# Editing a minibinder against a gammaproteobacterial transcriptional regulator

The target was a transcriptional regulator from Gammaproteobacteria, possibly a single domain of it: MKLSAFLNQLPPGGRTDFAKHIGVAPAYLYQMVRGIRPISPKRALAICESSDWQVTPHELRPDIYPNPTDGLPAEKSGEAA

The starting binder had 82 residues: DEISEEIMKKAREYVEENAEEFLKNFKEDGFEITEKTIKDTAMAYTEDFVDENQLDKSDKEQLKEIYKIFKKELKKLMKQLQ

The two are predicted to dock like this:
């Protein structure tokens, strides 16, 4: 799932709560979503973990995670496959 | 120039509470602070603030004034970090 799609389905205030959970300001998260701000490998994994892996490392950094299941925990890799 | 003082006050409080964390995140990732960065950040803050306060997205004059507040405060904070 794309990060933007995941965030758009959250209730009002949910984007702000998600940003706080991953430790970034809401504006910083929004810039990453819009592609204005590169997503560091560390930040990408934090986003994925906080989304309960609905957003995958492949979706955020296909240059680092070329396969759809790359970077997922073993339990989630079975689901994505 | 006749934007609600209540909304203007809320906008200043919003950026004052959040901008320091943004700049911390920015420095942690090693990015350069530029005029483009300030503009993009201010726009993102405006969109978040409008959404959180359920403001009228079609009110272009209000959005412009909120954006100016965020841009001014972000410039001030980024100058302090340099």
């Amino acid at each position: 799932m794309k990060l933007s799609a995941f965030l758009n389905q959250l209730p009002p205030g949910g984007r702000t709560d998600f940003a706080k959970h991953i430790g970034v300001a809401p504006a910083y998260l929004y810039q990453m979503v819009r592609g204005i701000r590169p997503i560091s490998p560390k930040r990408a994994l934090a986003i994925c973990e906080s989304s309960d892996w609905q957003v995958t490392p492949h979706e955020l950094r296909p240059d680092i995670y070329p396969n759809p299941t790359d970077g997922l925990p073993a339990e989630k890799s079975g689901e994505a496959a | 120039d006749e934007i609600s003082e209540e909304i203007m006050k809320k906008a200043r409080e919003y950026v004052e509470e959040n901008a320091e964390e943004f700049l911390k995140n920015f420095k942690e990732d090693g990015f350069e602070i530029t005029e483009k960065t300030i503009k993009d950040t201010a726009m993102a803050y405006t969109e978040d603030f409008v959404d959180e306060n359920q403001l009228d997205k079609s009110d272009k004059e209000q959005l412009k004034e909120i954006y100016k507040i965020f841009k001014k405060e972000l410039k001030k904070l980024m100058k302090q970090l340099q």

The site centred on the target's stretch from V24 to Q31, along with a loop carrying I36, R37 and P38 and the helical residues R15, T16 and R43. The binder's first helix lay against target V24, A25 and Y28 and offered acidic side chains to R43. Its second helix covered target A27 and Y30 and reached R15.

All structures and binding outcomes here were computed from models of the complex, and none was measured. Each variant was made by editing the best binder so far, called the baseline, and was compared with it.

## 1. Position 51

The first edit was D to N at position 51, in helix 2, where the aspartate formed a salt bridge with target R15. Afterwards, the binder was predicted to hold the target about as tightly as the baseline did. The neutral asparagine only grazed R15, suggesting that the bridge contributed little. The edit was not kept.

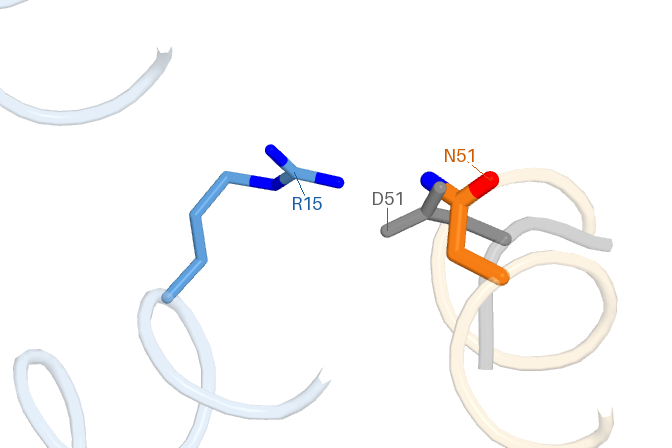
D to N at position 51 beside target R15, with the old side chain gray, the new one orange and the target's residues blue. In every panel, a dashed line is a polar contact in that particular model; the description keeps to bonds found in a majority of the models.

## 2. Positions 21, 44 and 52

This variant combined E to S at position 21, A to K at 44 and E to D at 52. Binder E21 had touched target V24 and A25, A44 had rested on target A27 and Y30, and E52 had met target G13 and hydrogen-bonded to T16.

The variant probably bound worse, by the prediction, and was dropped. It had no reliable modelled placement. A long lysine may have crowded the alanine's space, but no edit was isolated.

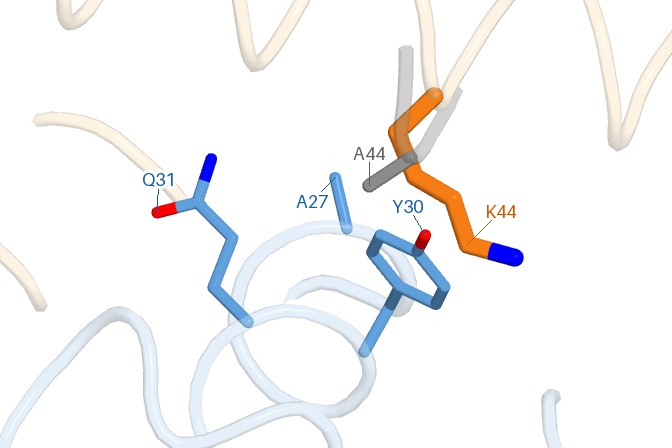
A to K at position 44, with target A27, Y30 and Q31.

## 3. Positions 26 and 40

Here F to L at position 26 was examined with D to V at 40. The phenylalanine had leaned on target Y28 and R37, and the aspartate on target I36. Predicted binding was enhanced, and this became the baseline.

Binder L26 still met target Y28, while V40 reached target Y30, Q31 and I36. Valine plausibly suited that largely nonpolar patch better than a charge, though either edit could have been responsible.

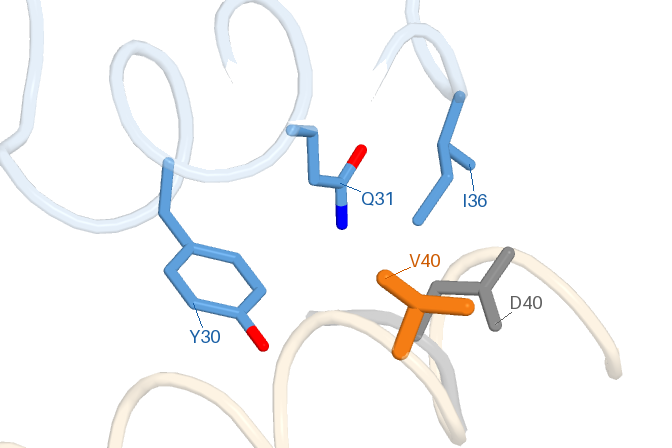
D to V at position 40, with target Y30, Q31 and I36.

## 4. Positions 21, 22 and 48

Next came E to T at position 21, F to Q at 22 and D to V at 48. Binder E21 had contacted target V24 and A25, F22 had covered target A25, A27, Y28 and Q31, and D48 had brushed target P26. After these edits, the modelled binder held on more tightly, and all three were carried forward.

Binder T21 kept the same neighbours. Q22 lay against target A25 and Y28 and hydrogen-bonded to the Y28 backbone and Q31, while binder V48 settled onto target P26, A27 and Y30. Binder A44 traded target A27 for Q31, which lost its contact with binder V40 and its hydrogen bond with T41. Both the glutamine's bonds and the valine's nonpolar fit may have helped.

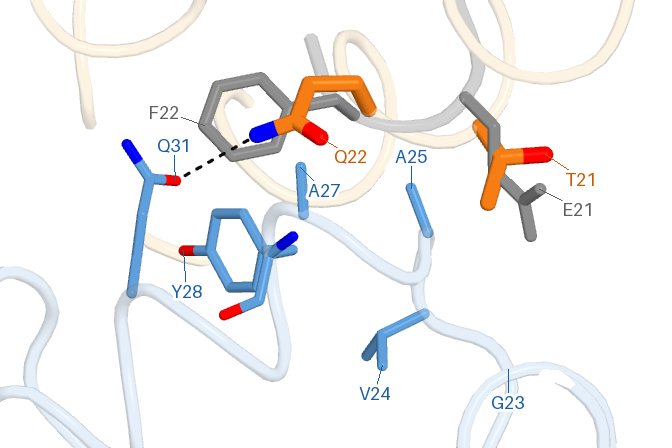
F to Q at position 22 and E to T at 21, with target V24, A25, Y28 and Q31.

## 5. Positions 29, 41 and 52

The edits were D to F at position 29, T to V at 41 and E to F at 52. Binder D29 had hydrogen-bonded to target Y28 and paired with R43, T41 had skimmed target Q31 and R37, and E52 had hydrogen-bonded to target T16.

This variant was expected to bind far worse and was discarded. No dependable pose emerged. Losing the acidic groups is a plausible cause, though the edits' separate effects were unknown.

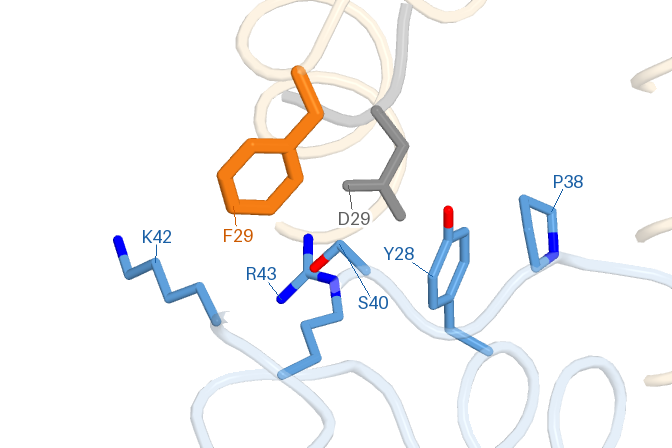
D to F at position 29, laid onto the earlier design's pose, with target Y28, P38 and R43.

## 6. Position 31

Here the edit was F to Q at position 31, a binder loop residue resting against target R37 and P38. Computed binding was essentially unaffected, and the baseline stood. Glutamine kept both neighbours and hydrogen-bonded to R37, while binder D29 gained contact with target P38. An aromatic ring seemed dispensable here.

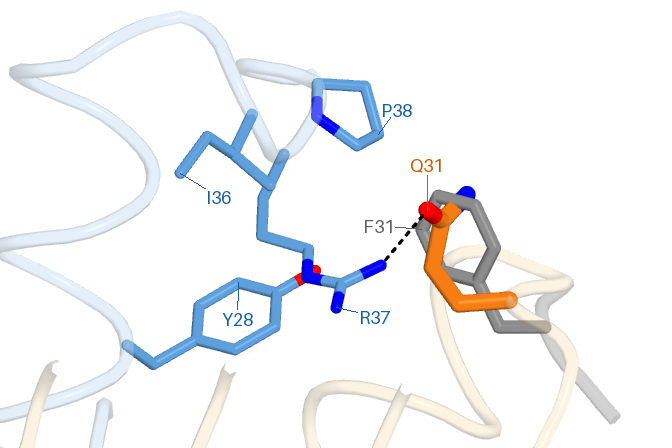
F to Q at position 31, with target Y28, I36, R37 and P38.

## 7. Positions 28, 48 and 52

This variant carried E to R at position 28, V to N at 48 and E to D at 52. Binder E28 had formed a salt bridge with target R43, V48 had covered target P26, A27 and Y30, and E52 had hydrogen-bonded to target T16.

Afterwards, the predicted hold was far looser, and the edits were rejected. The binder could not be placed with confidence. Repulsion from R43, a polar amide on a nonpolar patch and a shorter reach toward T16 were all possible causes.

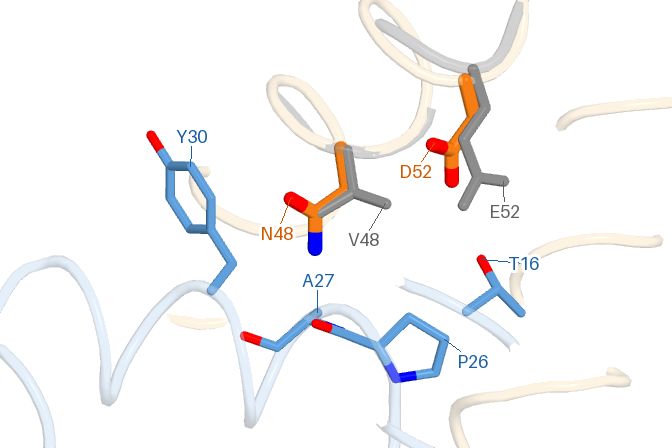
V to N at position 48 and E to D at 52, laid onto the earlier design's pose, with target T16, P26, A27 and Y30.

## 8. Position 1

D to S at position 1 changed the binder's first residue, which had no lasting target contact. The variant probably bound better, according to the computation, and became the baseline. Serine made no lasting contact either, so the interface did not explain the gain.

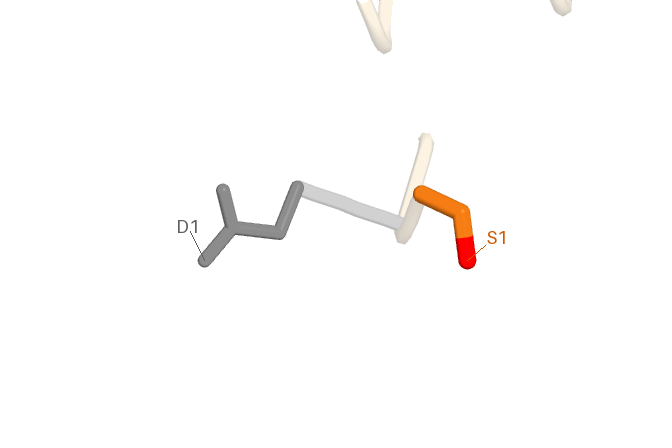
D to S at position 1, with no target residue close enough to draw.

## 9. Positions 14, 31 and 45

Here Y to L at position 14, F to Q at 31 and Y to W at 45 were examined together. Binder Y14 had grazed target P26, F31 had met target R37 and P38, and Y45 had rested on target A27. Predicted binding hardly changed, and none was kept.

Leucine lost the light contact, glutamine again bonded to target R37, and tryptophan stayed on A27. Binder N18, D29 and T41 gained interactions with target P26, P38 and Q31, respectively, while binder A44 lost target Y30. Gains and losses may have cancelled.

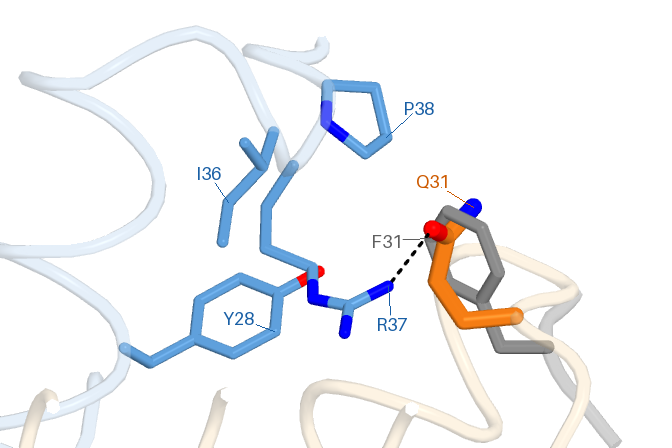
F to Q at position 31 in the combined variant, with target R37 and P38.

## 10. Position 25

N to M at position 25 replaced a helix 1 residue that hydrogen-bonded to the backbone of target G23 and A25 and touched V24 and Y28. After this edit, the binder was predicted to hold on far more loosely, so asparagine stayed. The modelled placement was uncertain, but methionine lacks the amide that made those bonds, which likely explained the loss.

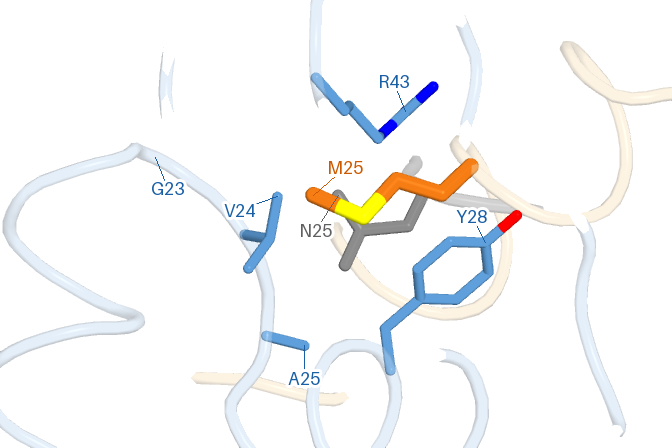
N to M at position 25, with target G23, V24, A25 and Y28.

## 11. Position 26

L to K at position 26 altered a side chain that by now lay against target Y28 and R37. The variant probably bound far worse, as modelled, and was set aside. Lysine still touched Y28 but brought a positive charge close to R37. Repulsion was the likely problem, since uncharged phenylalanine and leucine had both been accommodated.

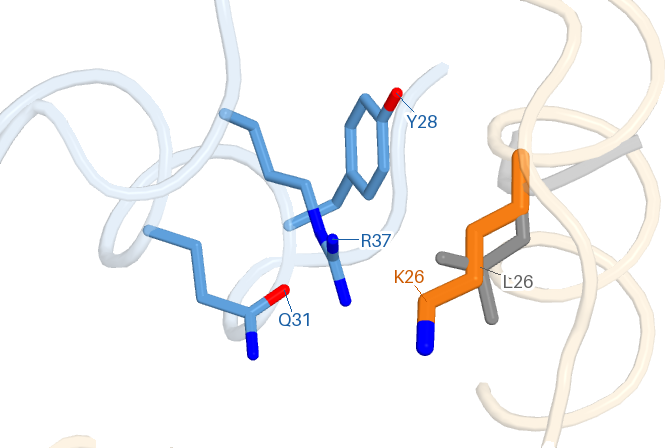
L to K at position 26, with target Y28, Q31 and R37.

## 12. Position 51

Here D to Q at position 51 was examined, replacing the salt-bridge partner of target R15. Predicted binding was about the same, and aspartate remained. Like asparagine before it, glutamine made only glancing contact with R15, again suggesting that this charge pair mattered little.

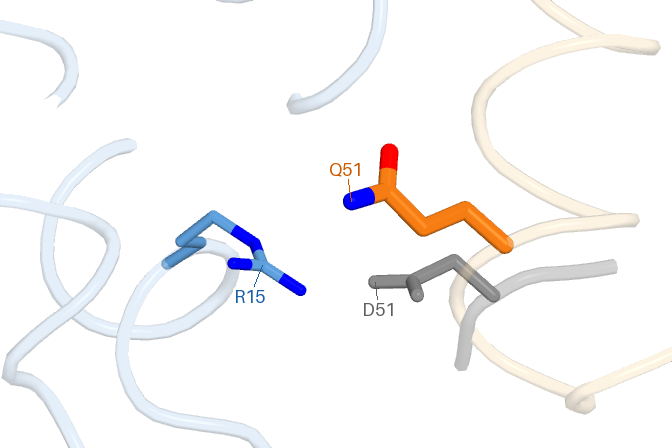
D to Q at position 51, with target R15.

## 13. Position 45

Y to F at position 45 removed the hydroxyl from a helix 2 ring resting on target A27. Afterwards, the computed hold was tighter than the baseline's, and the edit was kept. Phenylalanine touched the same alanine, so the contacts offered no explanation. Shedding a hydroxyl may have made the ring less costly to bury.

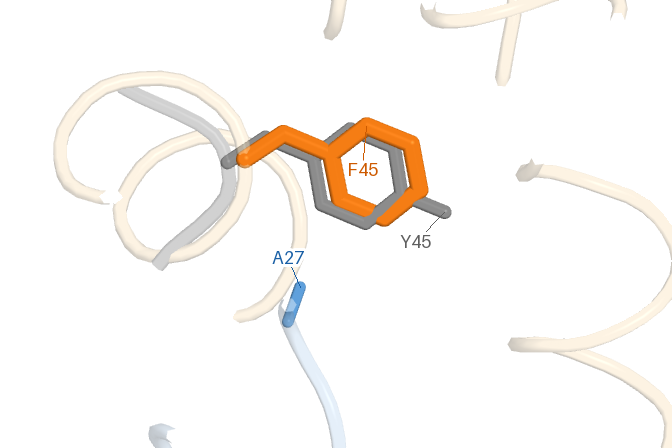
Y to F at position 45, with target A27.

## 14. Positions 38 and 66

The edits were I to L at position 38, in helix 2, and I to L at 66, in helix 3. Neither isoleucine consistently touched the target. The variant was expected to bind about equally and was not adopted. The leucines also stayed off the interface, and such conservative swaps presumably disturbed little.

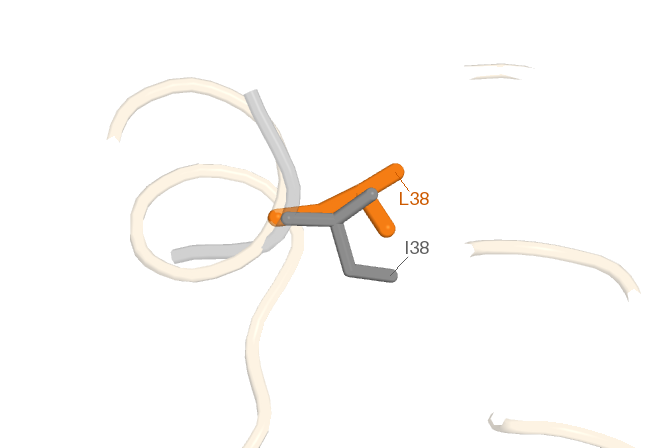
I to L at position 38, with no target residue close enough to draw.

## 15. Positions 37 and 69

Here T to V at position 37 came with I to L at 69. The threonine had brushed target R37, and the isoleucine, in helix 3, had no persistent target contact. Predicted binding was enhanced, and both edits entered the baseline.

The contacts were unchanged and did not account for the gain. An effect on the binder's own packing was possible, from either edit.

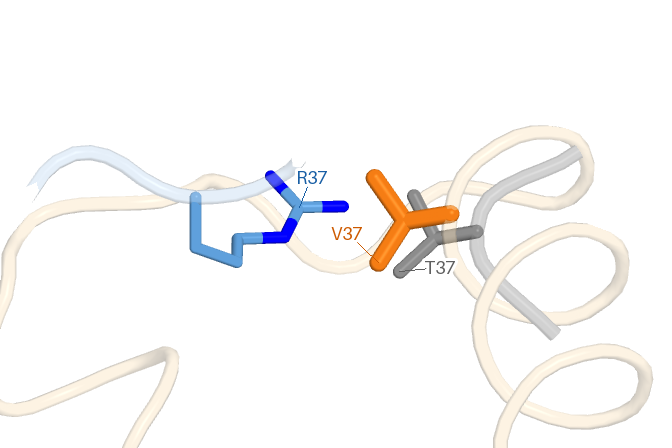
T to V at binder position 37, with target R37.

## 16. Position 48

V to W at position 48 enlarged the side chain covering target P26, A27 and Y30. After this edit, the modelled binder held on about as tightly, so valine stayed.

Tryptophan kept target P26 and Y30 and hydrogen-bonded to T16, but gave up A27. Binder Q22 also lost target A27, and binder A44 lost target Y30. The larger ring appeared to trade some contacts for others.

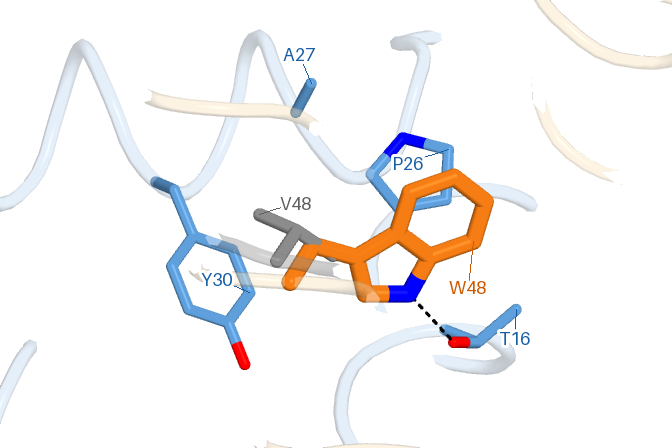
V to W at position 48, with target T16, P26, A27 and Y30.

## 17. Position 25

N to V at position 25 replaced the asparagine that bonded to the backbone of target G23 and A25 and lay against V24 and Y28. The variant was predicted to bind far worse and was dropped.

Valine retained only target Y28, and binder V48 lost target A27. A new salt bridge from binder E28 to target K42 and contact from binder D29 to target Y28 did not compensate. Together with the methionine result, this pointed to the backbone hydrogen bonds as an anchor.

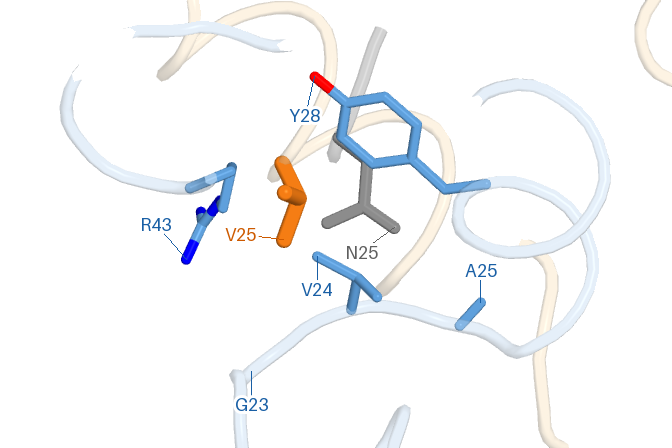
N to V at position 25, with target G23, V24, A25 and Y28.

## 18. Positions 14, 31 and 41

Here the edits were Y to H at position 14, F to I at 31 and T to D at 41. Binder Y14 had skimmed target P26 and A27, F31 had rested on target R37 and P38, and T41 had grazed target Q31. Computed binding was enhanced, making this the baseline.

Binder D41 hydrogen-bonded to target Q31 and formed a salt bridge with R37. The histidine had no regular contact, and the isoleucine kept only target P38. Binder D29 also reached P38, while binder Q22 lost target A27. The new charge pair was an appealing explanation, but it was never tested alone.

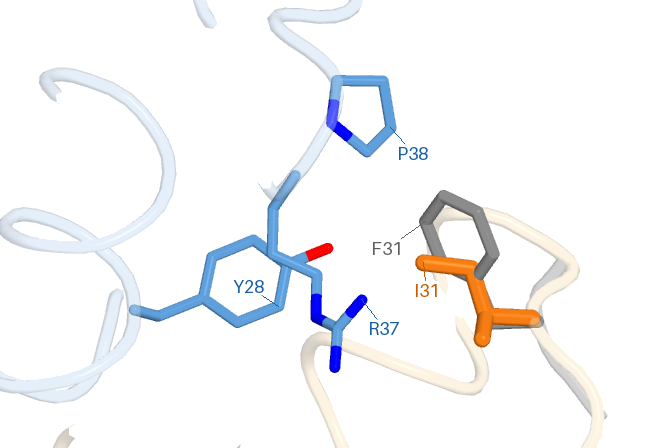
F to I at position 31, with target Y28, R37 and P38.

## 19. Position 37

V to Q at position 37 changed a helix 2 residue in faint contact with target R37. Afterwards, the binder was predicted to hold on about as tightly as the baseline, and valine was retained. Glutamine hydrogen-bonded to R37, but that bond may merely have replaced bonds to water.

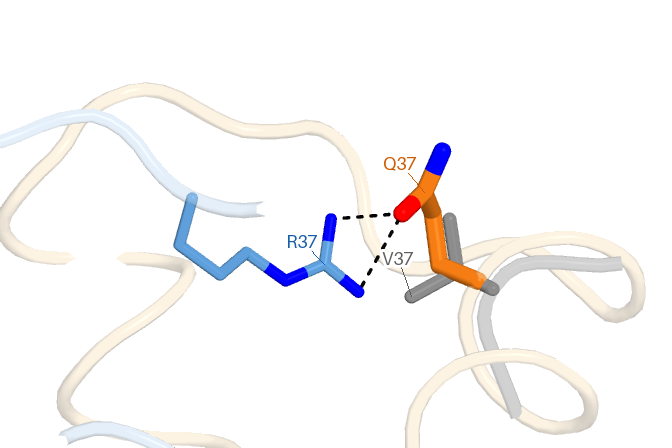
V to Q at binder position 37, with target R37.

## The best design and what the target favored

The best design was variant 18: SEISEEIMKKAREHVEENAETQLKNLKEDGIEITEKVIKVDAMAFTEVFVDENQLDKSDKEQLKEIYKLFKKELKKLMKQLQ

It carried the edits from variants 3, 4, 8, 13, 15 and 18. It was predicted to bind far better than the starting binder, and its interface was modelled with confidence.

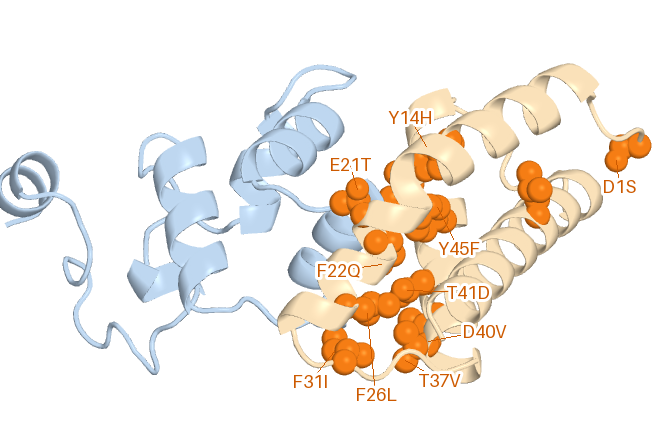
The whole final complex, with the target pale blue, the binder pale orange and side chains that differ from the start as orange spheres.

In the binder's first helix, the predictions favored an asparagine at position 25, able to hydrogen-bond to the target's backbone, and a nonpolar residue at 26, against target Y28 and R37. These had the clearest support from single edits. The best design also used Q22 to bond with target Y28 and Q31, and set acidic residues opposite arginines: binder E28 and D29 at target R43, and binder D41 at target R37. Those positions were only ever edited alongside others.

In the second helix, the predictions favored nonpolar cover for target P26, A27 and Y30, supplied by the binder's small A44, aromatic F45 and V48, with tryptophan also tolerated at 48. Binder positions 31, 37 and 51 were permissive, and an extra hydrogen bond to target R37 brought no clear benefit by itself.

The predictions argued most directly against a nonpolar side chain at binder position 25 or a positive charge at 26. Less certainly, because the edits came in groups, they argued against lysine at 44, a polar side chain at 48, and replacing E28, D29 or E52.